# Editing an antibody against a cold-shock protein

The target is a cold-shock protein from Hyphomicrobiales: MCKGTVKHYDGRKGVGIVIPDNGGKDLIIDIKALDRAGLGSPAIGQTLEFDVETDRHGREFAVSLRLT

The starting antibody Fv, with heavy and light chains each numbered sequentially: VH: QVQLPESGPRLVKPSETLSLTCSVSGESISNREAYWTWIRQHPGKGLEWIGNIDSSGSTNYSPSLKTRLTISIDTSKNQFYLRLNSATAADTAVYYCARLHVERYGDVTYISYIGVWGQGTTVTVSS VL: DIVMTQSPLSLPVTPGEPASISCRSSQSYLGGNEDLSLDWYLQKPGQSPQLLIYLISILDSGVPDRFSGSGSGTYFTLKISRVEAEDVGVYYCMQEIDDIYTFGQGTKVEIK

All structures and binding changes here come from computer predictions, and none was measured at the bench.

## Heavy Y110→F

In CDR-H3, heavy Y110 rests against target K13, V15 and D30. What happens when it loses its hydroxyl?

Result: Predicted affinity decreases sharply, and no reliable complex emerges. The hydroxyl may suit the charged surroundings better than a bare ring does. The starting design remains the parent, the best design so far.

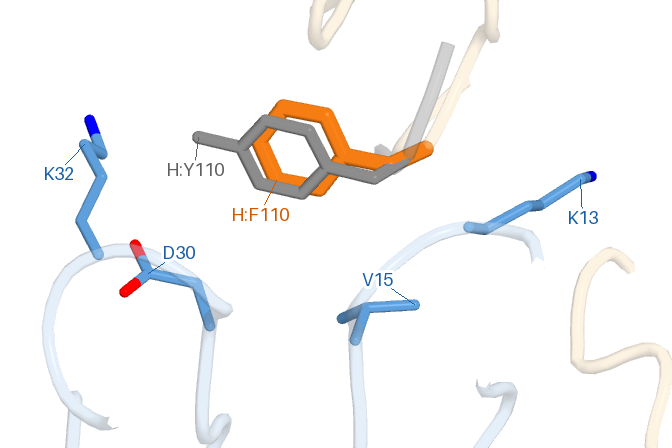
Heavy Y110→F near target K13, V15, D30 and K32, with the old side chain gray, the new one orange and the target blue. Each close-up shows one of several predicted models, with close polar atoms joined by dashes; some don't hold up in repeat predictions, and the text doesn't count them.

## Heavy I111→V and light E96→P

Heavy I111 contacts target I28 and F61, while light E96, in CDR-L3, forms a salt bridge with target K13. How do valine and proline fare here?

Result: The pair brings a large predicted loss and an uncertain binding mode. Reduced packing, the missing charge or a constrained backbone could each be responsible.

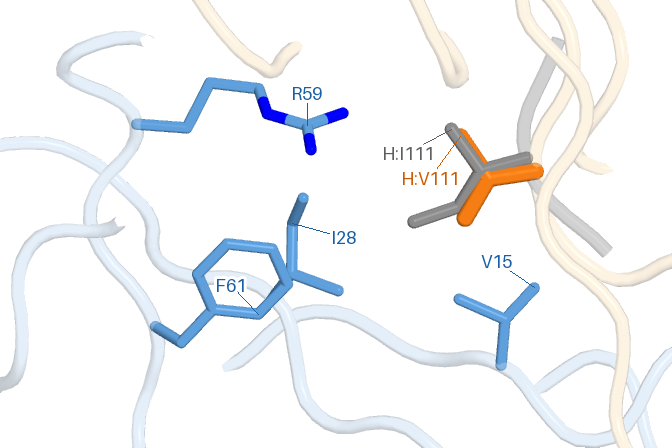
Heavy I111→V near target V15, I28, R59 and F61.

## Heavy I111→M and light L55→N

Heavy I111 shares target I28 with light L55, a CDR-L2 residue that also touches target V15. What if one becomes flexible and the other polar?

Result: Predicted affinity decreases steeply, with no dependable placement on the target. An amide may fit this nonpolar patch poorly, but the methionine could equally be at fault.

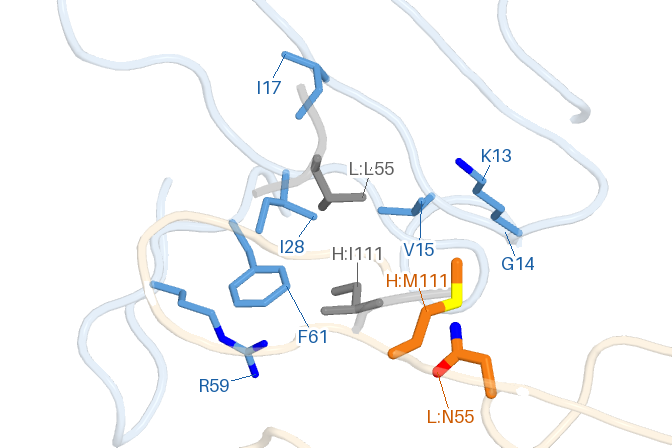
Heavy I111→M and light L55→N near target V15, I17, I28 and F61.

## Light I58→L

Light I58, in CDR-L2, lies against target I17, D26, L27 and I28. Does moving its branch point matter?

Result: Predicted affinity is essentially unchanged, and the parent stays. Leucine keeps these contacts except L27; elsewhere, heavy I111 loses target F61 and light L55 loses target V15. Similar size and hydrophobicity apparently suffice.

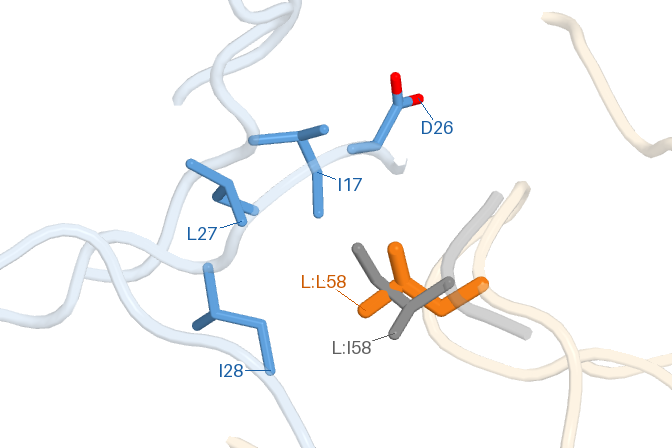
Light I58→L beside target I17, D26, L27 and I28.

## Heavy E103→S and heavy T109→I

Within CDR-H3, heavy E103 forms a salt bridge with target R59, and heavy T109 grazes target K13. What follows from removing the charge and adding a nonpolar side chain?

Result: This is a predicted gain, and the variant becomes the parent. Heavy S103 hydrogen-bonds to R59, while heavy I109 still only grazes K13. Heavy Y110 gains a hydrogen bond to target D30, though light L55 loses target V15. The loop may sit more favorably, but neither edit can be credited alone.

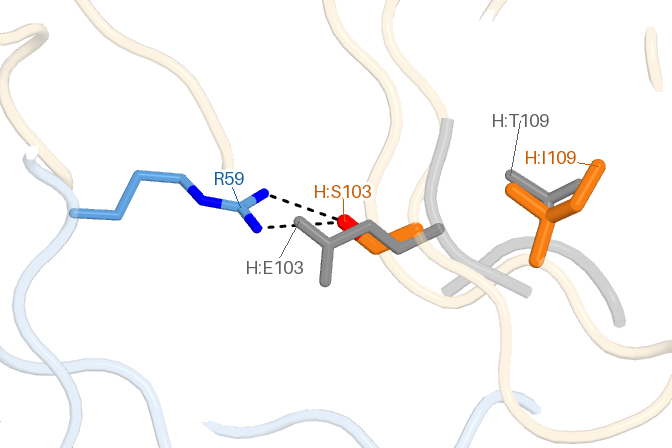
Heavy E103→S and T109→I, with target R59.

## Heavy Y110→E

Heavy Y110 now packs against target K13, V15 and D30 and hydrogen-bonds to target D30 and K32. How does an acid do between these lysines?

Result: A large predicted loss follows. Glutamate merely brushes the surface, and heavy E33, H101 and S103 lose contacts with target H57 or R59. It lacks the ring and may repel D30. Taken with phenylalanine, this suggests the site wants both ring and hydroxyl.

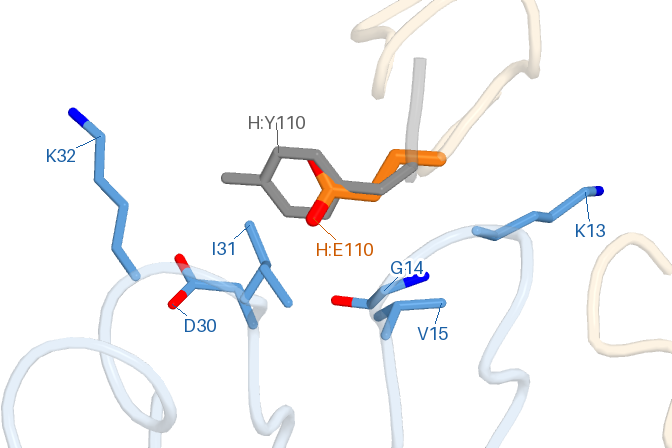
Heavy Y110→E among target K13, V15, D30 and K32.

## Heavy Y105→K

Heavy Y105, in CDR-H3, covers target I31 and K32 and hydrogen-bonds to target D35. What does a positive charge do here?

Result: Predicted affinity decreases greatly. Lysine keeps only the I31 contact and forms no salt bridge with D35. Heavy Y110 also loses its hydrogen bonds, and light D98 its salt bridge to target R12. Tyrosine probably serves this helix better because it offers packing and a hydrogen bond without repelling K32.

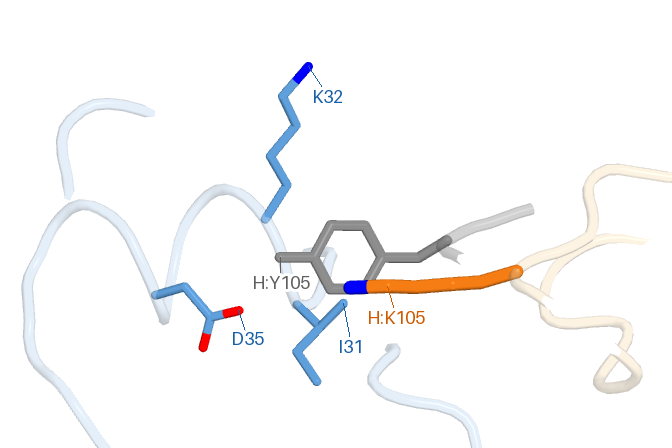
Heavy Y105→K beside target I31, K32 and D35.

## Light I58→V

Light I58 still spans target I17, D26, L27 and I28. What difference does one carbon fewer make?

Result: Predicted affinity decreases. Valine reaches only I28, although heavy Y105 adds packing against target D35. Since leucine is tolerated, the likely problem is reach.

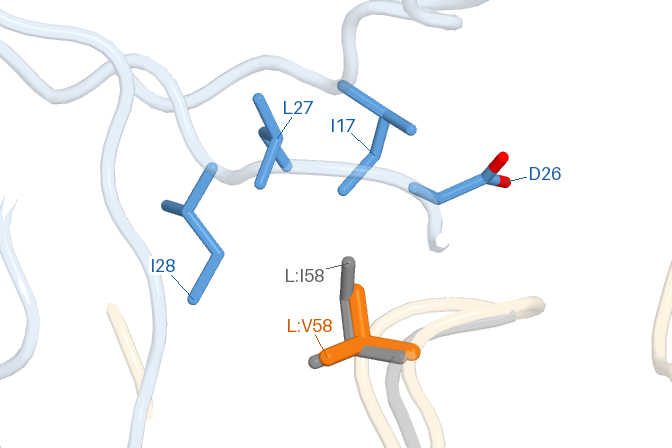
Light I58→V beside target I17, D26, L27 and I28.

## Light E34→K

In the starting model, light E34 of CDR-L1 packs against target H8 and hydrogen-bonds to it. What comes of reversing its charge?

Result: The predicted loss is large, and the antibody finds no convincing position. Lysine cannot accept a hydrogen bond and may be unwelcome near target R12 and K13.

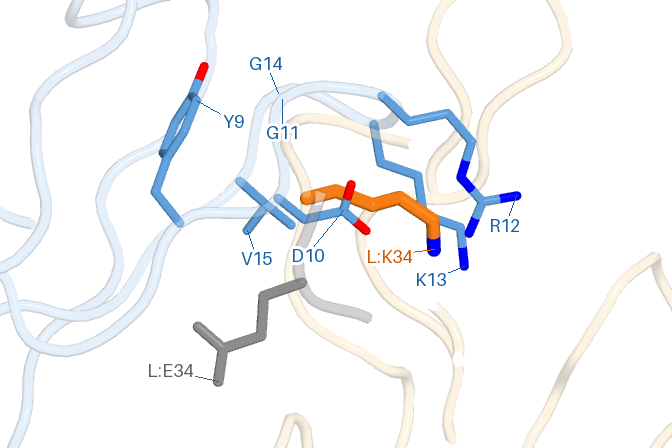
Light E34→K, laid onto the parent's pose, near target Y9, D10, R12 and K13.

## Light E34→G

And what if that same glutamate, the partner of target H8, has its side chain removed altogether?

Result: Again predicted affinity decreases sharply. Glycine only skims target Y9 and D10. Both replacements remove the carboxylate, suggesting that the acid itself matters, though glycine may also loosen the loop.

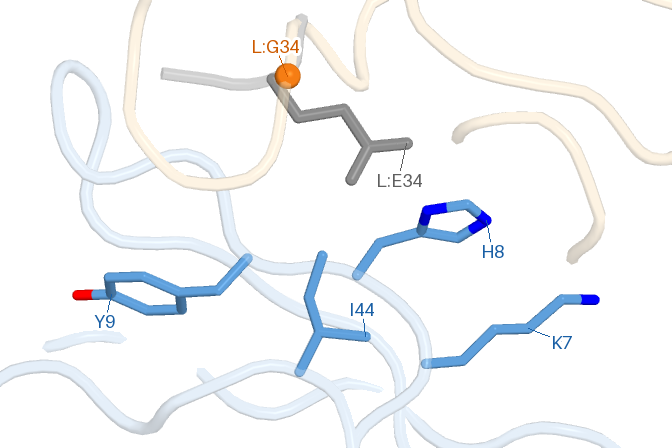
Light E34→G near target K7, H8, Y9 and I44.

## Light S57→D

Light S57, in CDR-L2, hydrogen-bonds to target D26. How does aspartate behave in its place?

Result: The variant shows a large predicted loss, with no trustworthy complex. Serine can donate a hydrogen bond to D26, whereas a second carboxylate would probably repel it.

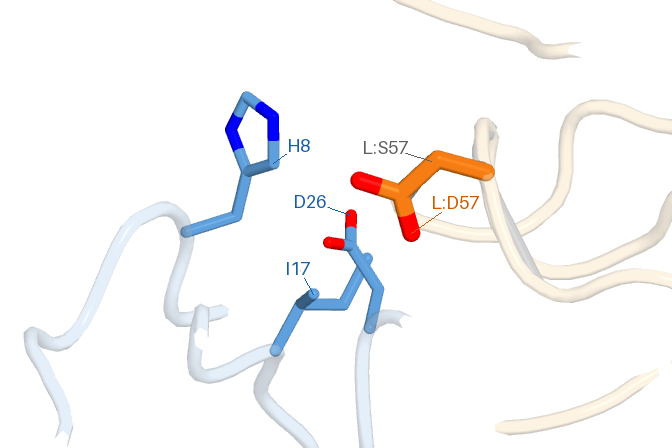
Light S57→D, laid onto the parent's pose, near target H8, I17 and D26.

## Light I58→Y

Back at light I58, on target I17, D26, L27 and I28, what does an aromatic ring do?

Result: Predicted affinity decreases heavily, and the binding mode becomes uncertain. With leucine tolerated and valine apparently too short, tyrosine is probably too bulky.

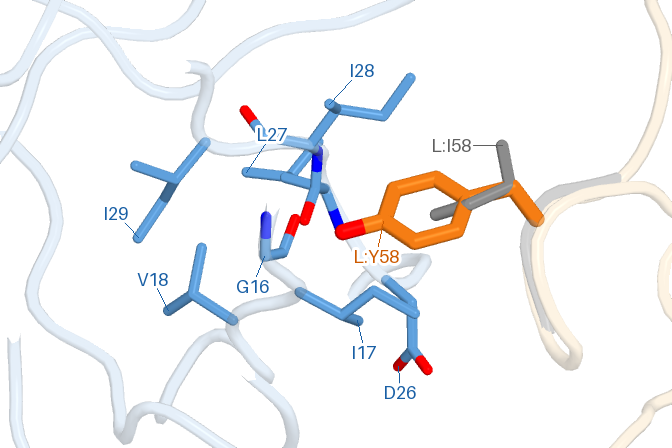
Light I58→Y, laid onto the parent's pose, near target I17, D26, L27 and I28.

## Light L55→V and light I58→M

Light L55 now touches target I28, which light I58 contacts along with I17, D26 and L27. What if both change shape but stay hydrophobic?

Result: Together they give a large predicted loss. Methionine keeps the contacts of isoleucine, and valine shifts to target I17. Heavy E33 and H101 lose target H57, but new contacts appear with target D10, D35 and R59. These mixed changes do not explain the size of the loss or single out either edit.

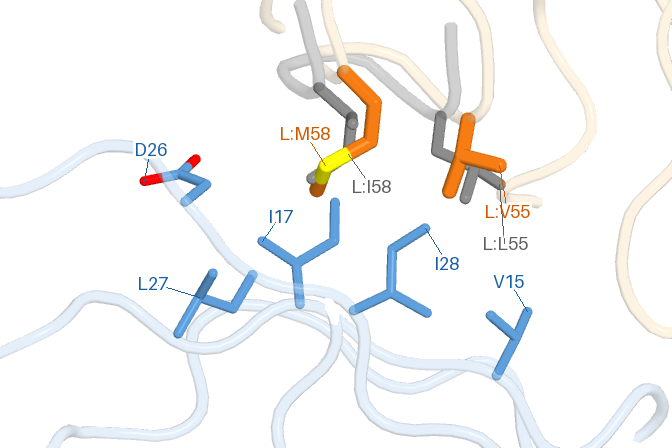
Light L55→V and I58→M beside target V15, I17, D26, L27 and I28.

## Light N33→D

Light N33, in CDR-L1, only brushes target D10, G11 and R12. What does turning its amide into an acid do?

Result: Predicted affinity increases, and this variant becomes the parent. Aspartate just grazes R12, with no salt bridge. The contacts do not account for the gain, though longer-range attraction to target R12 and K13 is plausible.

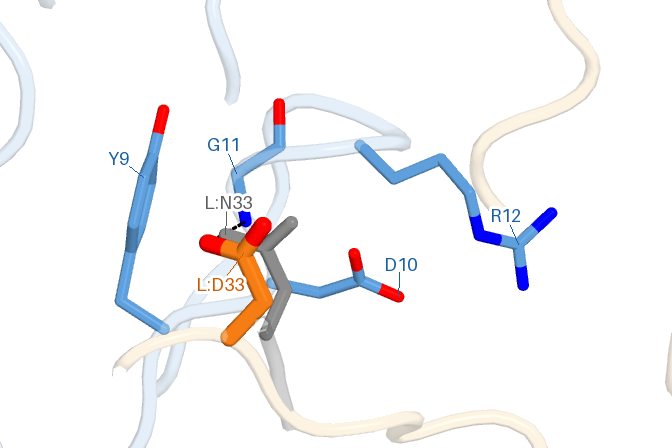
Light N33→D near target Y9, D10, G11 and R12.

## Heavy G115→D

Heavy G115, at the base of CDR-H3, has no stable contact with the target. Does an aspartate there make any difference?

Result: There is a predicted gain, and the edit is carried forward. Heavy D115 has no stable target contact either, but heavy Y113 regains a hydrogen bond to target R59. Replacing a flexible glycine may steady the loop.

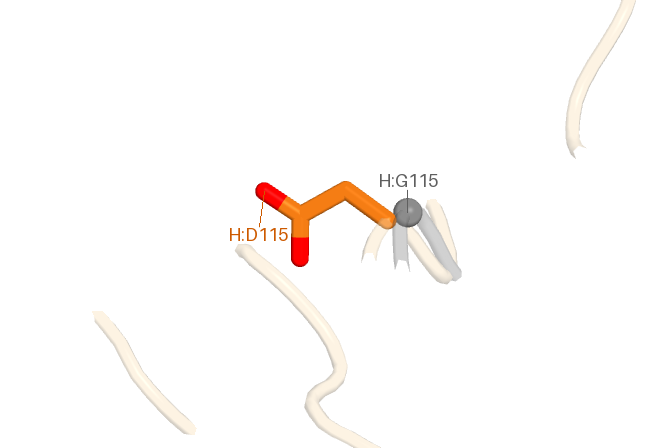
Heavy G115→D, with no target residue close enough to be drawn.

## Heavy S103→E and light D60→F

Heavy S103 hydrogen-bonds to target R59, while light D60, in CDR-L2, makes no lasting target contact. What happens when glutamate returns alongside a new phenylalanine?

Result: Predicted affinity decreases greatly, so the parent stands. The R59 salt bridge returns and light L55 regains target V15, but heavy H101 loses target H57 and R59, and heavy Y113 stops packing against R59. Glutamate may disturb that cluster, although light F60 could act indirectly without touching the target.

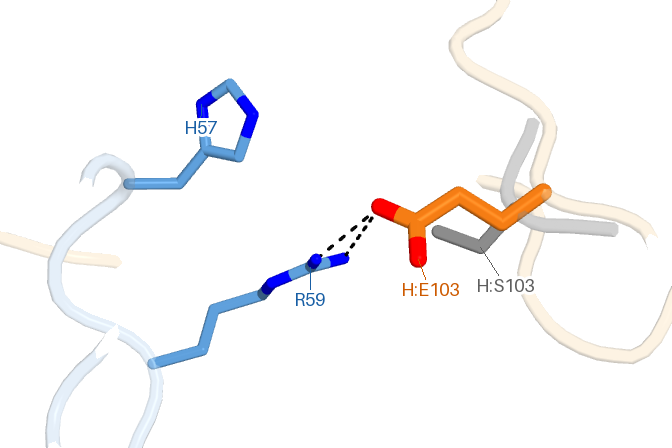
Heavy S103→E with target H57 and R59.

## What this target wants

The best design carries heavy E103→S, T109→I and G115→D and light N33→D, for a large predicted gain over the start and a confidently modelled interface.

Its sequence: VH: QVQLPESGPRLVKPSETLSLTCSVSGESISNREAYWTWIRQHPGKGLEWIGNIDSSGSTNYSPSLKTRLTISIDTSKNQFYLRLNSATAADTAVYYCARLHVSRYGDVIYISYIDVWGQGTTVTVSS VL: DIVMTQSPLSLPVTPGEPASISCRSSQSYLGGDEDLSLDWYLQKPGQSPQLLIYLISILDSGVPDRFSGSGSGTYFTLKISRVEAEDVGVYYCMQEIDDIYTFGQGTKVEIK

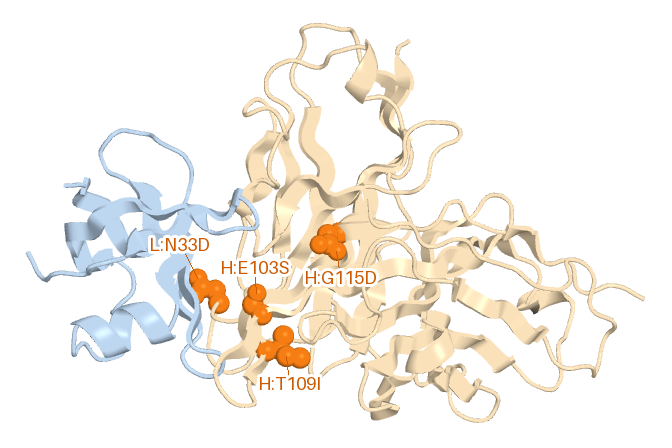
The whole complex, with the target pale blue, the binder pale orange and side chains that differ from the start as orange spheres.

The predictions favor aliphatic side chains over the target's strands at V15, I17 and I28, supplied by light L36, L55 and I58 and heavy I111. Light position 58 takes isoleucine or leucine, and does less well with valine or tyrosine.

They favor tyrosines where nonpolar and charged groups meet: heavy Y105 on target I31, K32 and D35, and heavy Y110 on target K13, V15 and D30. Target D26 prefers the neutral hydroxyl of light S57. Target R59 is held by hydrogen bonds from heavy H101, S103 and Y113, while heavy E33 pairs with target R56 and light E96 with target K13.

Acids are also favored at light 33 and 34 and heavy 115, although none makes a firm target contact in the best design's model. The predictions argue against replacing either tested tyrosine, removing light E34, placing an acid opposite target D26, or assuming that an extra salt bridge means a better design.